A binder for this site has to make sense of a chemically mixed surface. The target, a DUF6314 domain-containing protein from Actinomycetes, presents β-strands and loops on which acidic and basic side chains lie among hydrophobic and aromatic ones. The problem is to cover the nonpolar patches without stranding a charge or forcing like charges together.

The target sequence is: MDRYGDEEPDPRTLLGRWGFSRTIDDRFAGDRKTVDGTITLSADGERVRWYEEGTLHLDGQDLPVTRTMFVEPRGDGWFVVFEDGHDFHPWTTGEQVQHLCGRDLYSGRIDVGDRPEPDAWTVRWDVAGPEKDYTMTTRLTGGR

The starting nanobody is: EVQLVESGGGLVQAGGSLRLSCVASGIKGSIDRMAWYRQPPGNERDWVATIFDGSPYYADSVKGRFTVSRDNAKNTLYLQMNSLEPEDTATYYCWDSKFYIWGQGTLVTVSS

Computed backbone of the complex, before any changes:
Amino acid sequence: MDRYGDEEPDPRTLLGRWGFSRTIDDRFAGDRKTVDGTITLSADGERVRWYEEGTLHLDGQDLPVTRTMFVEPRGDGWFVVFEDGHDFHPWTTGEQVQHLCGRDLYSGRIDVGDRPEPDAWTVRWDVAGPEKDYTMTTRLTGGR
Amino acid sequence: EVQLVESGGGLVQAGGSLRLSCVASGIKGSIDRMAWYRQPPGNERDWVATIFDGSPYYADSVKGRFTVSRDNAKNTLYLQMNSLEPEDTATYYCWDSKFYIWGQGTLVTVSS
Repeated sequence: MDRYGDEEPDPRTLLGRWGFSRTIDDRFAGDRKTVDGTITLSADGERVRWYEEGTLHLDGQDLPVTRTMFVEPRGDGWFVVFEDGHDFHPWTTGEQVQHLCGRDLYSGRIDVGDRPEPDAWTVRWDVAGPEKDYTMTTRLTGGR
Repeated sequence: EVQLVESGGGLVQAGGSLRLSCVASGIKGSIDRMAWYRQPPGNERDWVATIFDGSPYYADSVKGRFTVSRDNAKNTLYLQMNSLEPEDTATYYCWDSKFYIWGQGTLVTVSS
């Protein structure tokens, strides 16, 4: 039996404070940027609050950055939403998901490490559109 | 240099109006969404309004009173605030979805 299709990880198994590193290979802008910092996954009623805070490193600049999202129950699964409440994408691990945002195609993948208590995981987004062409890869470590 | 710079804050009496501006510079390519947040004195930063793909979205507390808009040619985000109430007193911050960076903030004080 193939173990890859047994179950989707419940995002509540990832609650905790994660160090992260992110690489943004931006082919439209012709540069490569990095971000490092902390992602905190915390309980927020029935959903998980995803809080990112870190430093963006772009040639000659170090800029503080933050983002808040939520992972909320949706039917039998989970869905990622922006802080303003709009849908982003389903919470699906081990497979690629796609969504169209205006004229931009977002193709993403979440890969979670060893179960049942992963100590590392990755999130990848490939984004393509008339004024966008980048790959964003985030590696999270440490958790608990 | 990549930055967001807010302006237009100030002191205004209840019932009055202000228009805030946020100029984004040094950012190449499109930005999916830009947003206004506010931080009342002694409180956490709260979402106020977003413009996404030309469409505005608002927190319930500001609907009908605030209008968010964006001039893509000038890479400038606006917030028109009408019928201001003392509860609107806060530092207002601009945020972008490409880099998740913040401006320095502009203070709005609404006196009763």

Numbering runs sequentially along each chain, with no antibody scheme applied. Nothing here rests on measurement; all structures and effects are predicted.

At the outset, the binder's CDR3 lies along the target's L63 to R67. CDR2 and the framework residues Y37 and W47 meet the target loop around D84, while CDR1 reaches the target's A29, F82 and K132. Each mutant is compared with the incumbent, the best design up to that point.

For binding to the target, Y100R in CDR3 is predicted to be severely detrimental. The tyrosine pairs its backbone with the target's T66 and lies against target R67, to which it also hydrogen-bonds. With arginine, no reliable binding mode emerges. I suspect repulsion, since this puts a positive charge near the target's R67 and R22. The starting design remains the incumbent.

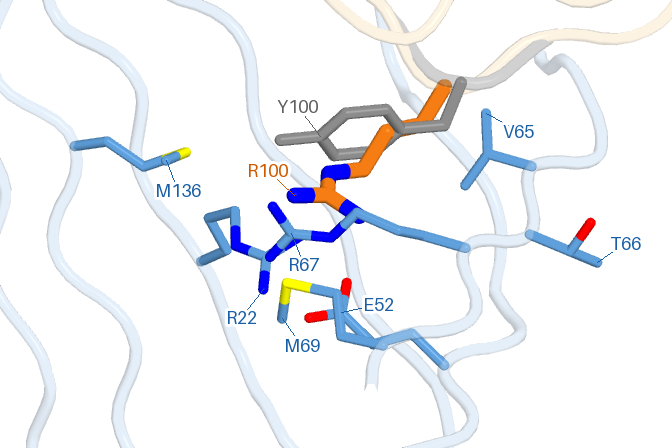
Y100R laid onto the earlier pose near target R22, T66 and R67, with the old side chain gray, the new one orange and target residues blue. The close-ups each come from a single predicted structure, whose polar contacts are dashed; the text goes by what most predictions agree on, which may be fewer bonds.

The predicted call on K98Y, also in CDR3, is that it enhances binding. The lysine only grazes the target's D26, whereas the tyrosine hydrogen-bonds to it. A rigid ring probably fills this spot, near target Y134, better than a flexible charged chain does. This mutant becomes the incumbent.

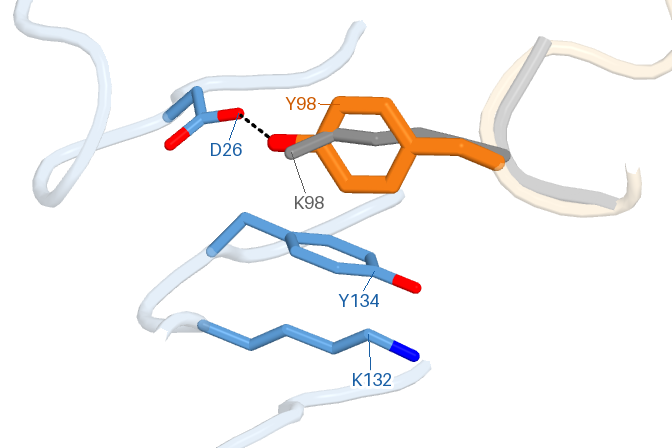
K98Y with target D26, K132 and Y134.

As far as binding goes, T50N in CDR2 is computed to be highly detrimental. The threonine sits against the target's D84 and hydrogen-bonds to it; the mutant cannot be placed on the target with confidence. Asparagine can donate hydrogen bonds too, so the trouble may be shape, with a longer amide replacing a compact, β-branched side chain. We keep threonine.

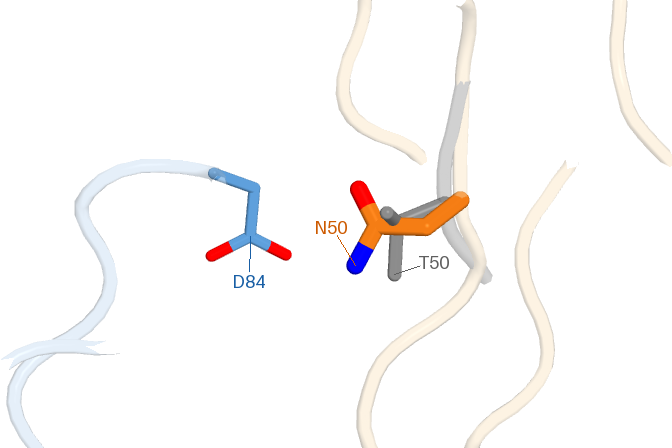
T50N laid onto the earlier pose beside target D84.

For binding, G29R in CDR1 is predicted to be detrimental. The glycine merely brushes the target's F28 and E131. Arginine forms a salt bridge with target D26 and leans on F28, while binder S30 gains a hydrogen bond to E131 and binder Y98 engages target K33. These gains do not explain the result; perhaps the loop needs glycine's backbone freedom. The incumbent stands.

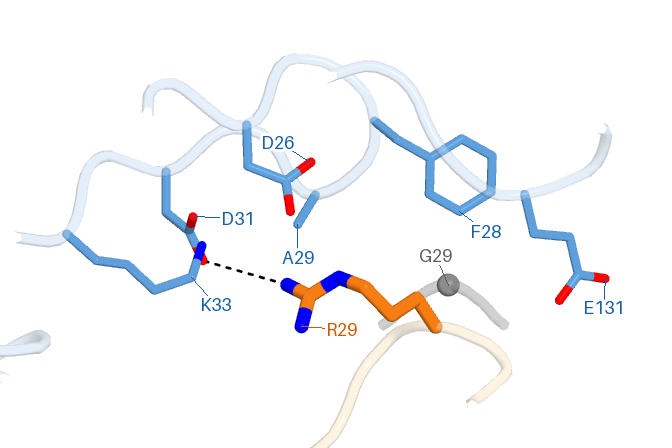
G29R with target D26, F28, K33 and E131.

The prediction for R33I in CDR1 is that it does little to binding. Isoleucine keeps the arginine's contact with target F82, which binder F52 now also touches. It gives up the salt bridge to target D84, and binder T50 loses its hydrogen bond to that residue. Those polar links seem expendable or compensated, which supports reading T50N as more than a lost hydrogen bond. Arginine stays.

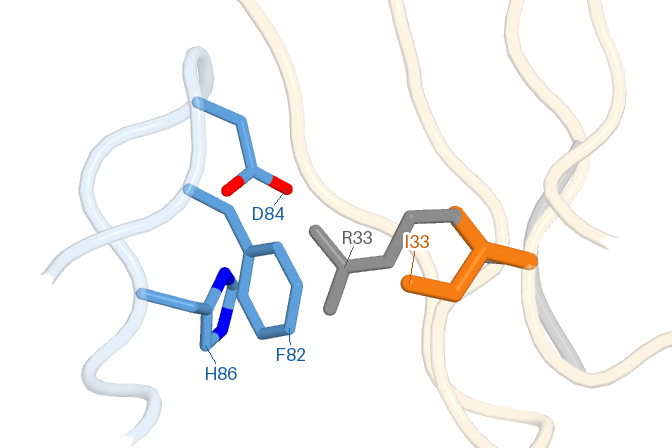
R33I with target F82, D84 and H86.

As far as binding goes, G29P is modelled as strongly detrimental. Proline replaces glycine's faint contacts with nothing persistent, the nanobody shifts on the target, and binder K28 leaves target A29. Proline restricts the backbone and removes its amide hydrogen, so this result and G29R both fit a loop that needs flexibility here. Glycine is retained.

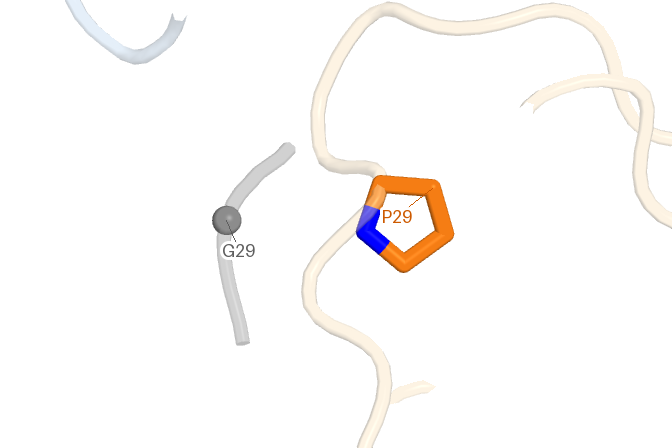
G29P, with the old binder laid onto the new pose and no target residue close enough to draw.

For binding to the target, Y57R in CDR2 is predicted to be beneficial. The tyrosine simply rests against the target's H86. Arginine preserves that contact and adds hydrogen bonds to H86 and to the backbone of target D84. A long side chain tipped with donors plausibly suits this acidic loop and its available carbonyls. The new incumbent carries K98Y+Y57R.

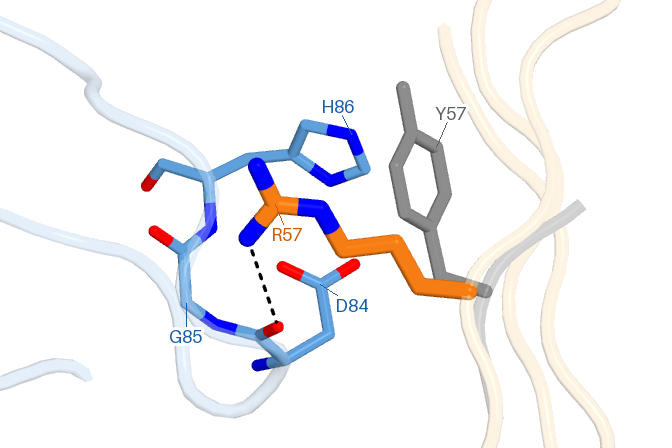
Y57R with target D84, G85 and H86.

The computed call on F99L in CDR3 is that it enhances binding. Phenylalanine touches the target's K33, L56 and L58, and leucine keeps K33 and L56. Elsewhere, binder Y98 gains a hydrogen bond to K33, and binder D32 and W95 settle against target Y106 and R67, respectively. I infer that the smaller hydrophobe lets the surrounding interface seat better. F99L joins the incumbent.

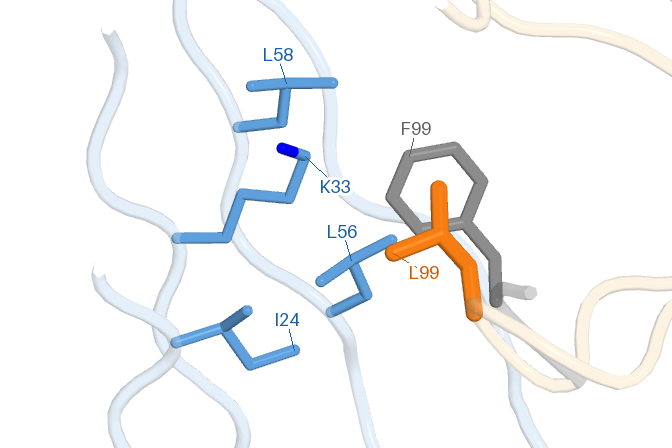
F99L with target I24, K33, L56 and L58.

As far as binding goes, S55D in CDR2 is predicted to be neutral. Serine has no lasting partner on the target, and aspartate finds a hydrogen bond to target H86. However, binder R57 loses the one it makes in the incumbent to the backbone of target G85. It looks like an even trade, and serine stays.

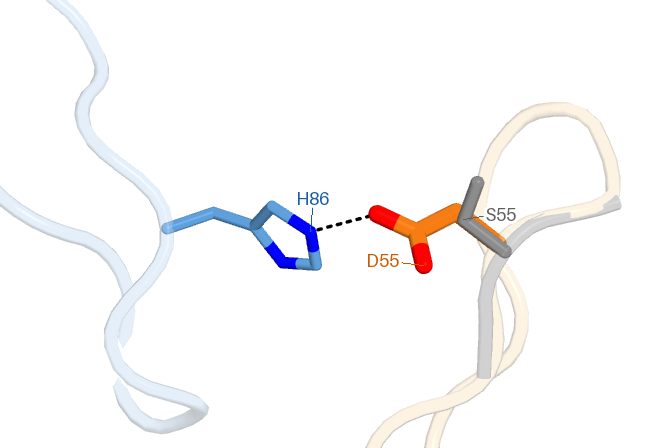
S55D beside target H86.

For binding, Y100L is computed to be neutral. Leucine loses the tyrosine's hydrogen bond to target R67 but nestles against V65 and R67, and the backbone pairing with target T66 survives. The ring and hydroxyl appear unnecessary, which points to the incoming arginine as the problem in Y100R. The incumbent is unchanged.

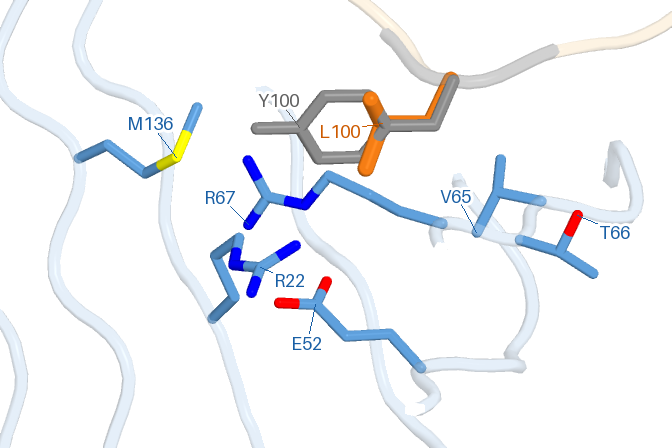
Y100L with target V65, T66 and R67.

The predicted call on Y98I is that it reduces binding. In the incumbent, this tyrosine hydrogen-bonds to the target's D26 and K33 and lies against K33 and Y134. Isoleucine manages only a glancing contact with target K132. Binder V2 also leaves target L58, and binder D32 its close fit against target Y106. Hydrophobicity alone seems insufficient without the ring's reach and flat face, so we keep tyrosine.

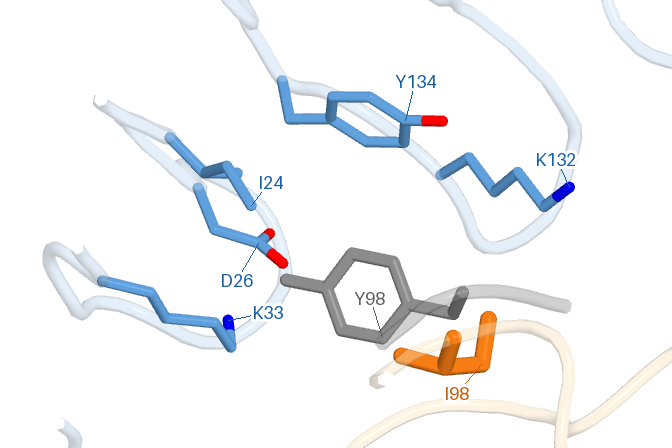
Y98I with target D26, K33, K132 and Y134.

As far as binding goes, G54D in CDR2 is expected to be neutral. Neither residue makes a sustained contact with the target, so the added charge presumably sits in solvent. The mutation is not carried forward.

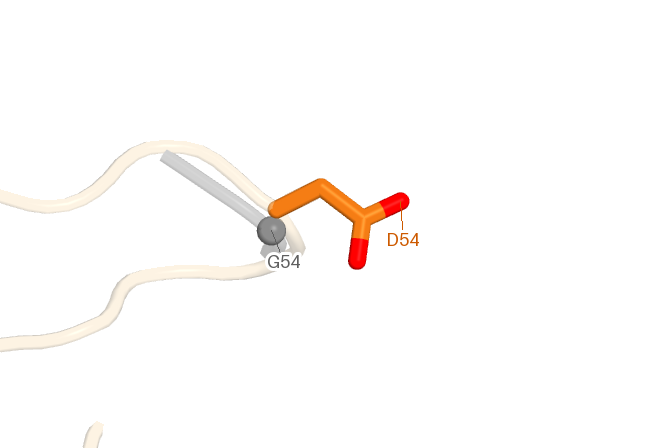
G54D, with no target residue close enough to draw.

For binding to the target, S30N in CDR1 is predicted to be neutral. Serine makes a backbone-to-backbone hydrogen bond with the target's E131. Asparagine instead hydrogen-bonds to target D104 and touches E131 and K132. The two arrangements appear roughly equivalent, and serine remains.

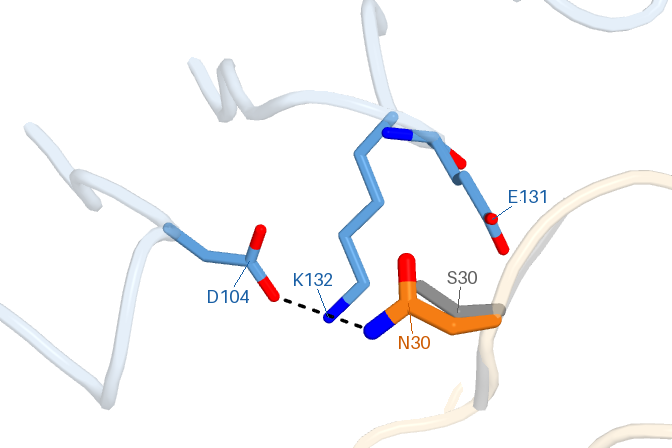
S30N with target D104, E131 and K132.

The prediction for G29R, now on the current incumbent, is that it reduces binding. Arginine again replaces glycine's marginal contacts with a salt bridge to target D26. Binder S30 swaps its backbone pairing with target E131 for another hydrogen bond to that residue, while binder K28 and V2 lose target A29 and L58, respectively. The salt bridge apparently does not pay for disturbing the loop, and glycine stays.

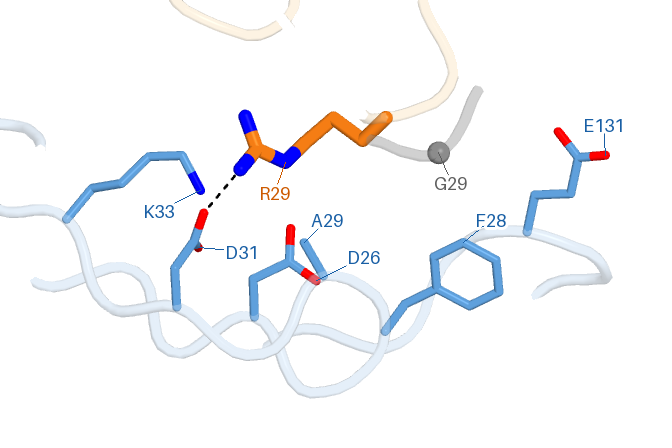
G29R with target D26, F28, A29 and E131.

As far as binding goes, Y100G is computed to be neutral. The side-chain contacts with target R67 vanish, but the backbone bond to target T66 holds, and the backbones of binder S97 and Y98 now hydrogen-bond to R67. Since tyrosine, leucine and glycine all serve, the main chain is probably what matters here. The incumbent keeps its tyrosine.

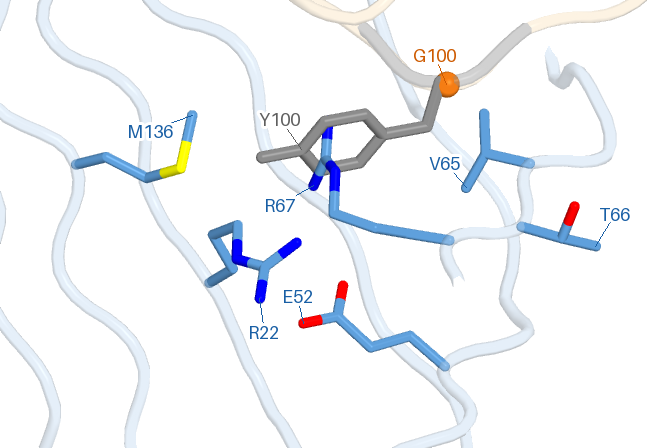
Y100G with target V65, T66 and R67.

For binding, D32Y in CDR1 is predicted to be neutral. The aspartate touches target C101, hydrogen-bonds to Y106 and forms a salt bridge with K132, but sits close to the like charge of target D104. Tyrosine lies against C101 and G102 and hydrogen-bonds to the G102 backbone, while binder S30 trades its backbone bond to target E131 for simple contact. Relief of repulsion and the new contacts may offset the losses. Aspartate is kept.

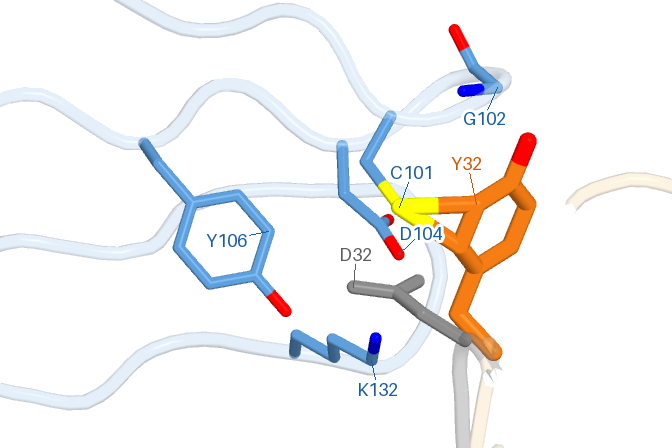
D32Y with target C101, G102, D104, Y106 and K132.

The modelled call on S30G is that it leaves binding about the same. Glycine makes the same backbone hydrogen bond to target E131 as serine, an interaction that needs no side chain. The incumbent stands.

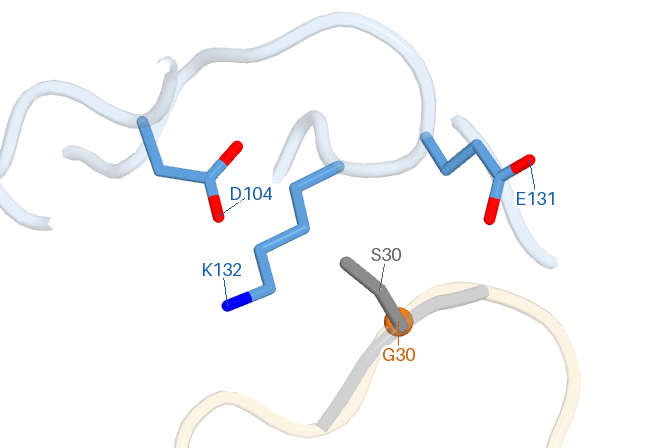
S30G with target D104, E131 and K132.

As far as binding goes, Y98F is predicted to be neutral. Phenylalanine loses the hydrogen bonds to target D26 and K33 but stays against target Y134, while binder D32 loosens against target Y106. Set beside the poorer showing of lysine and isoleucine, this suggests that the ring matters more than the hydroxyl. Tyrosine is retained.

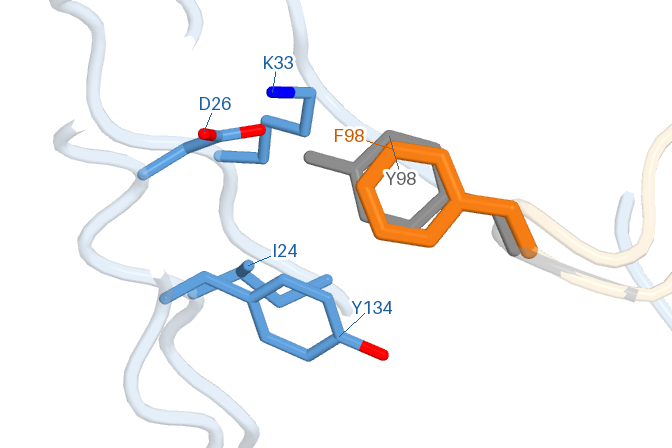
Y98F with target D26, K33 and Y134.

The best design overall is K98Y+Y57R+F99L, predicted to bind far better than the start, with a confidently modelled interface.

Its sequence is: EVQLVESGGGLVQAGGSLRLSCVASGIKGSIDRMAWYRQPPGNERDWVATIFDGSPRYADSVKGRFTVSRDNAKNTLYLQMNSLEPEDTATYYCWDSYLYIWGQGTLVTVSS

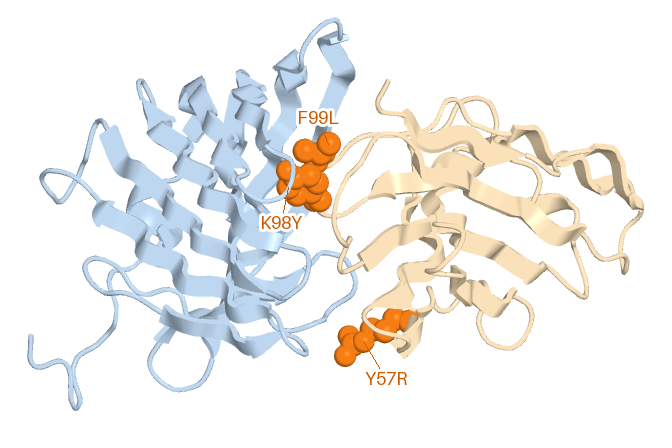
The final complex, with the target pale blue, the binder pale orange and the side chains changed by K98Y+Y57R+F99L as orange spheres.

For this target, the predictions favor a binder with an aromatic ring at position 98 against target Y134, and leucine over phenylalanine at 99 against target K33 and L56. Binder position 100 should pair its backbone with target T66, with considerable latitude in the side chain. At the target's D84 to H86 loop, they favor a compact threonine at binder position 50 and the hydrogen-bond donors of arginine at 57. The binder's V2, Y37, W47, F52, W95, I101 and W102 also support the modelled interface, though none is tested by mutation.

Binder position 29 does best as glycine, whereas 30, 32, 33, 54 and 55 tolerate the substitutions tried without gaining from them. The things to avoid in the binder are arginine at 100 beside target R67, asparagine at 50, isoleucine at 98, and proline or arginine at 29, even when the arginine offers a salt bridge.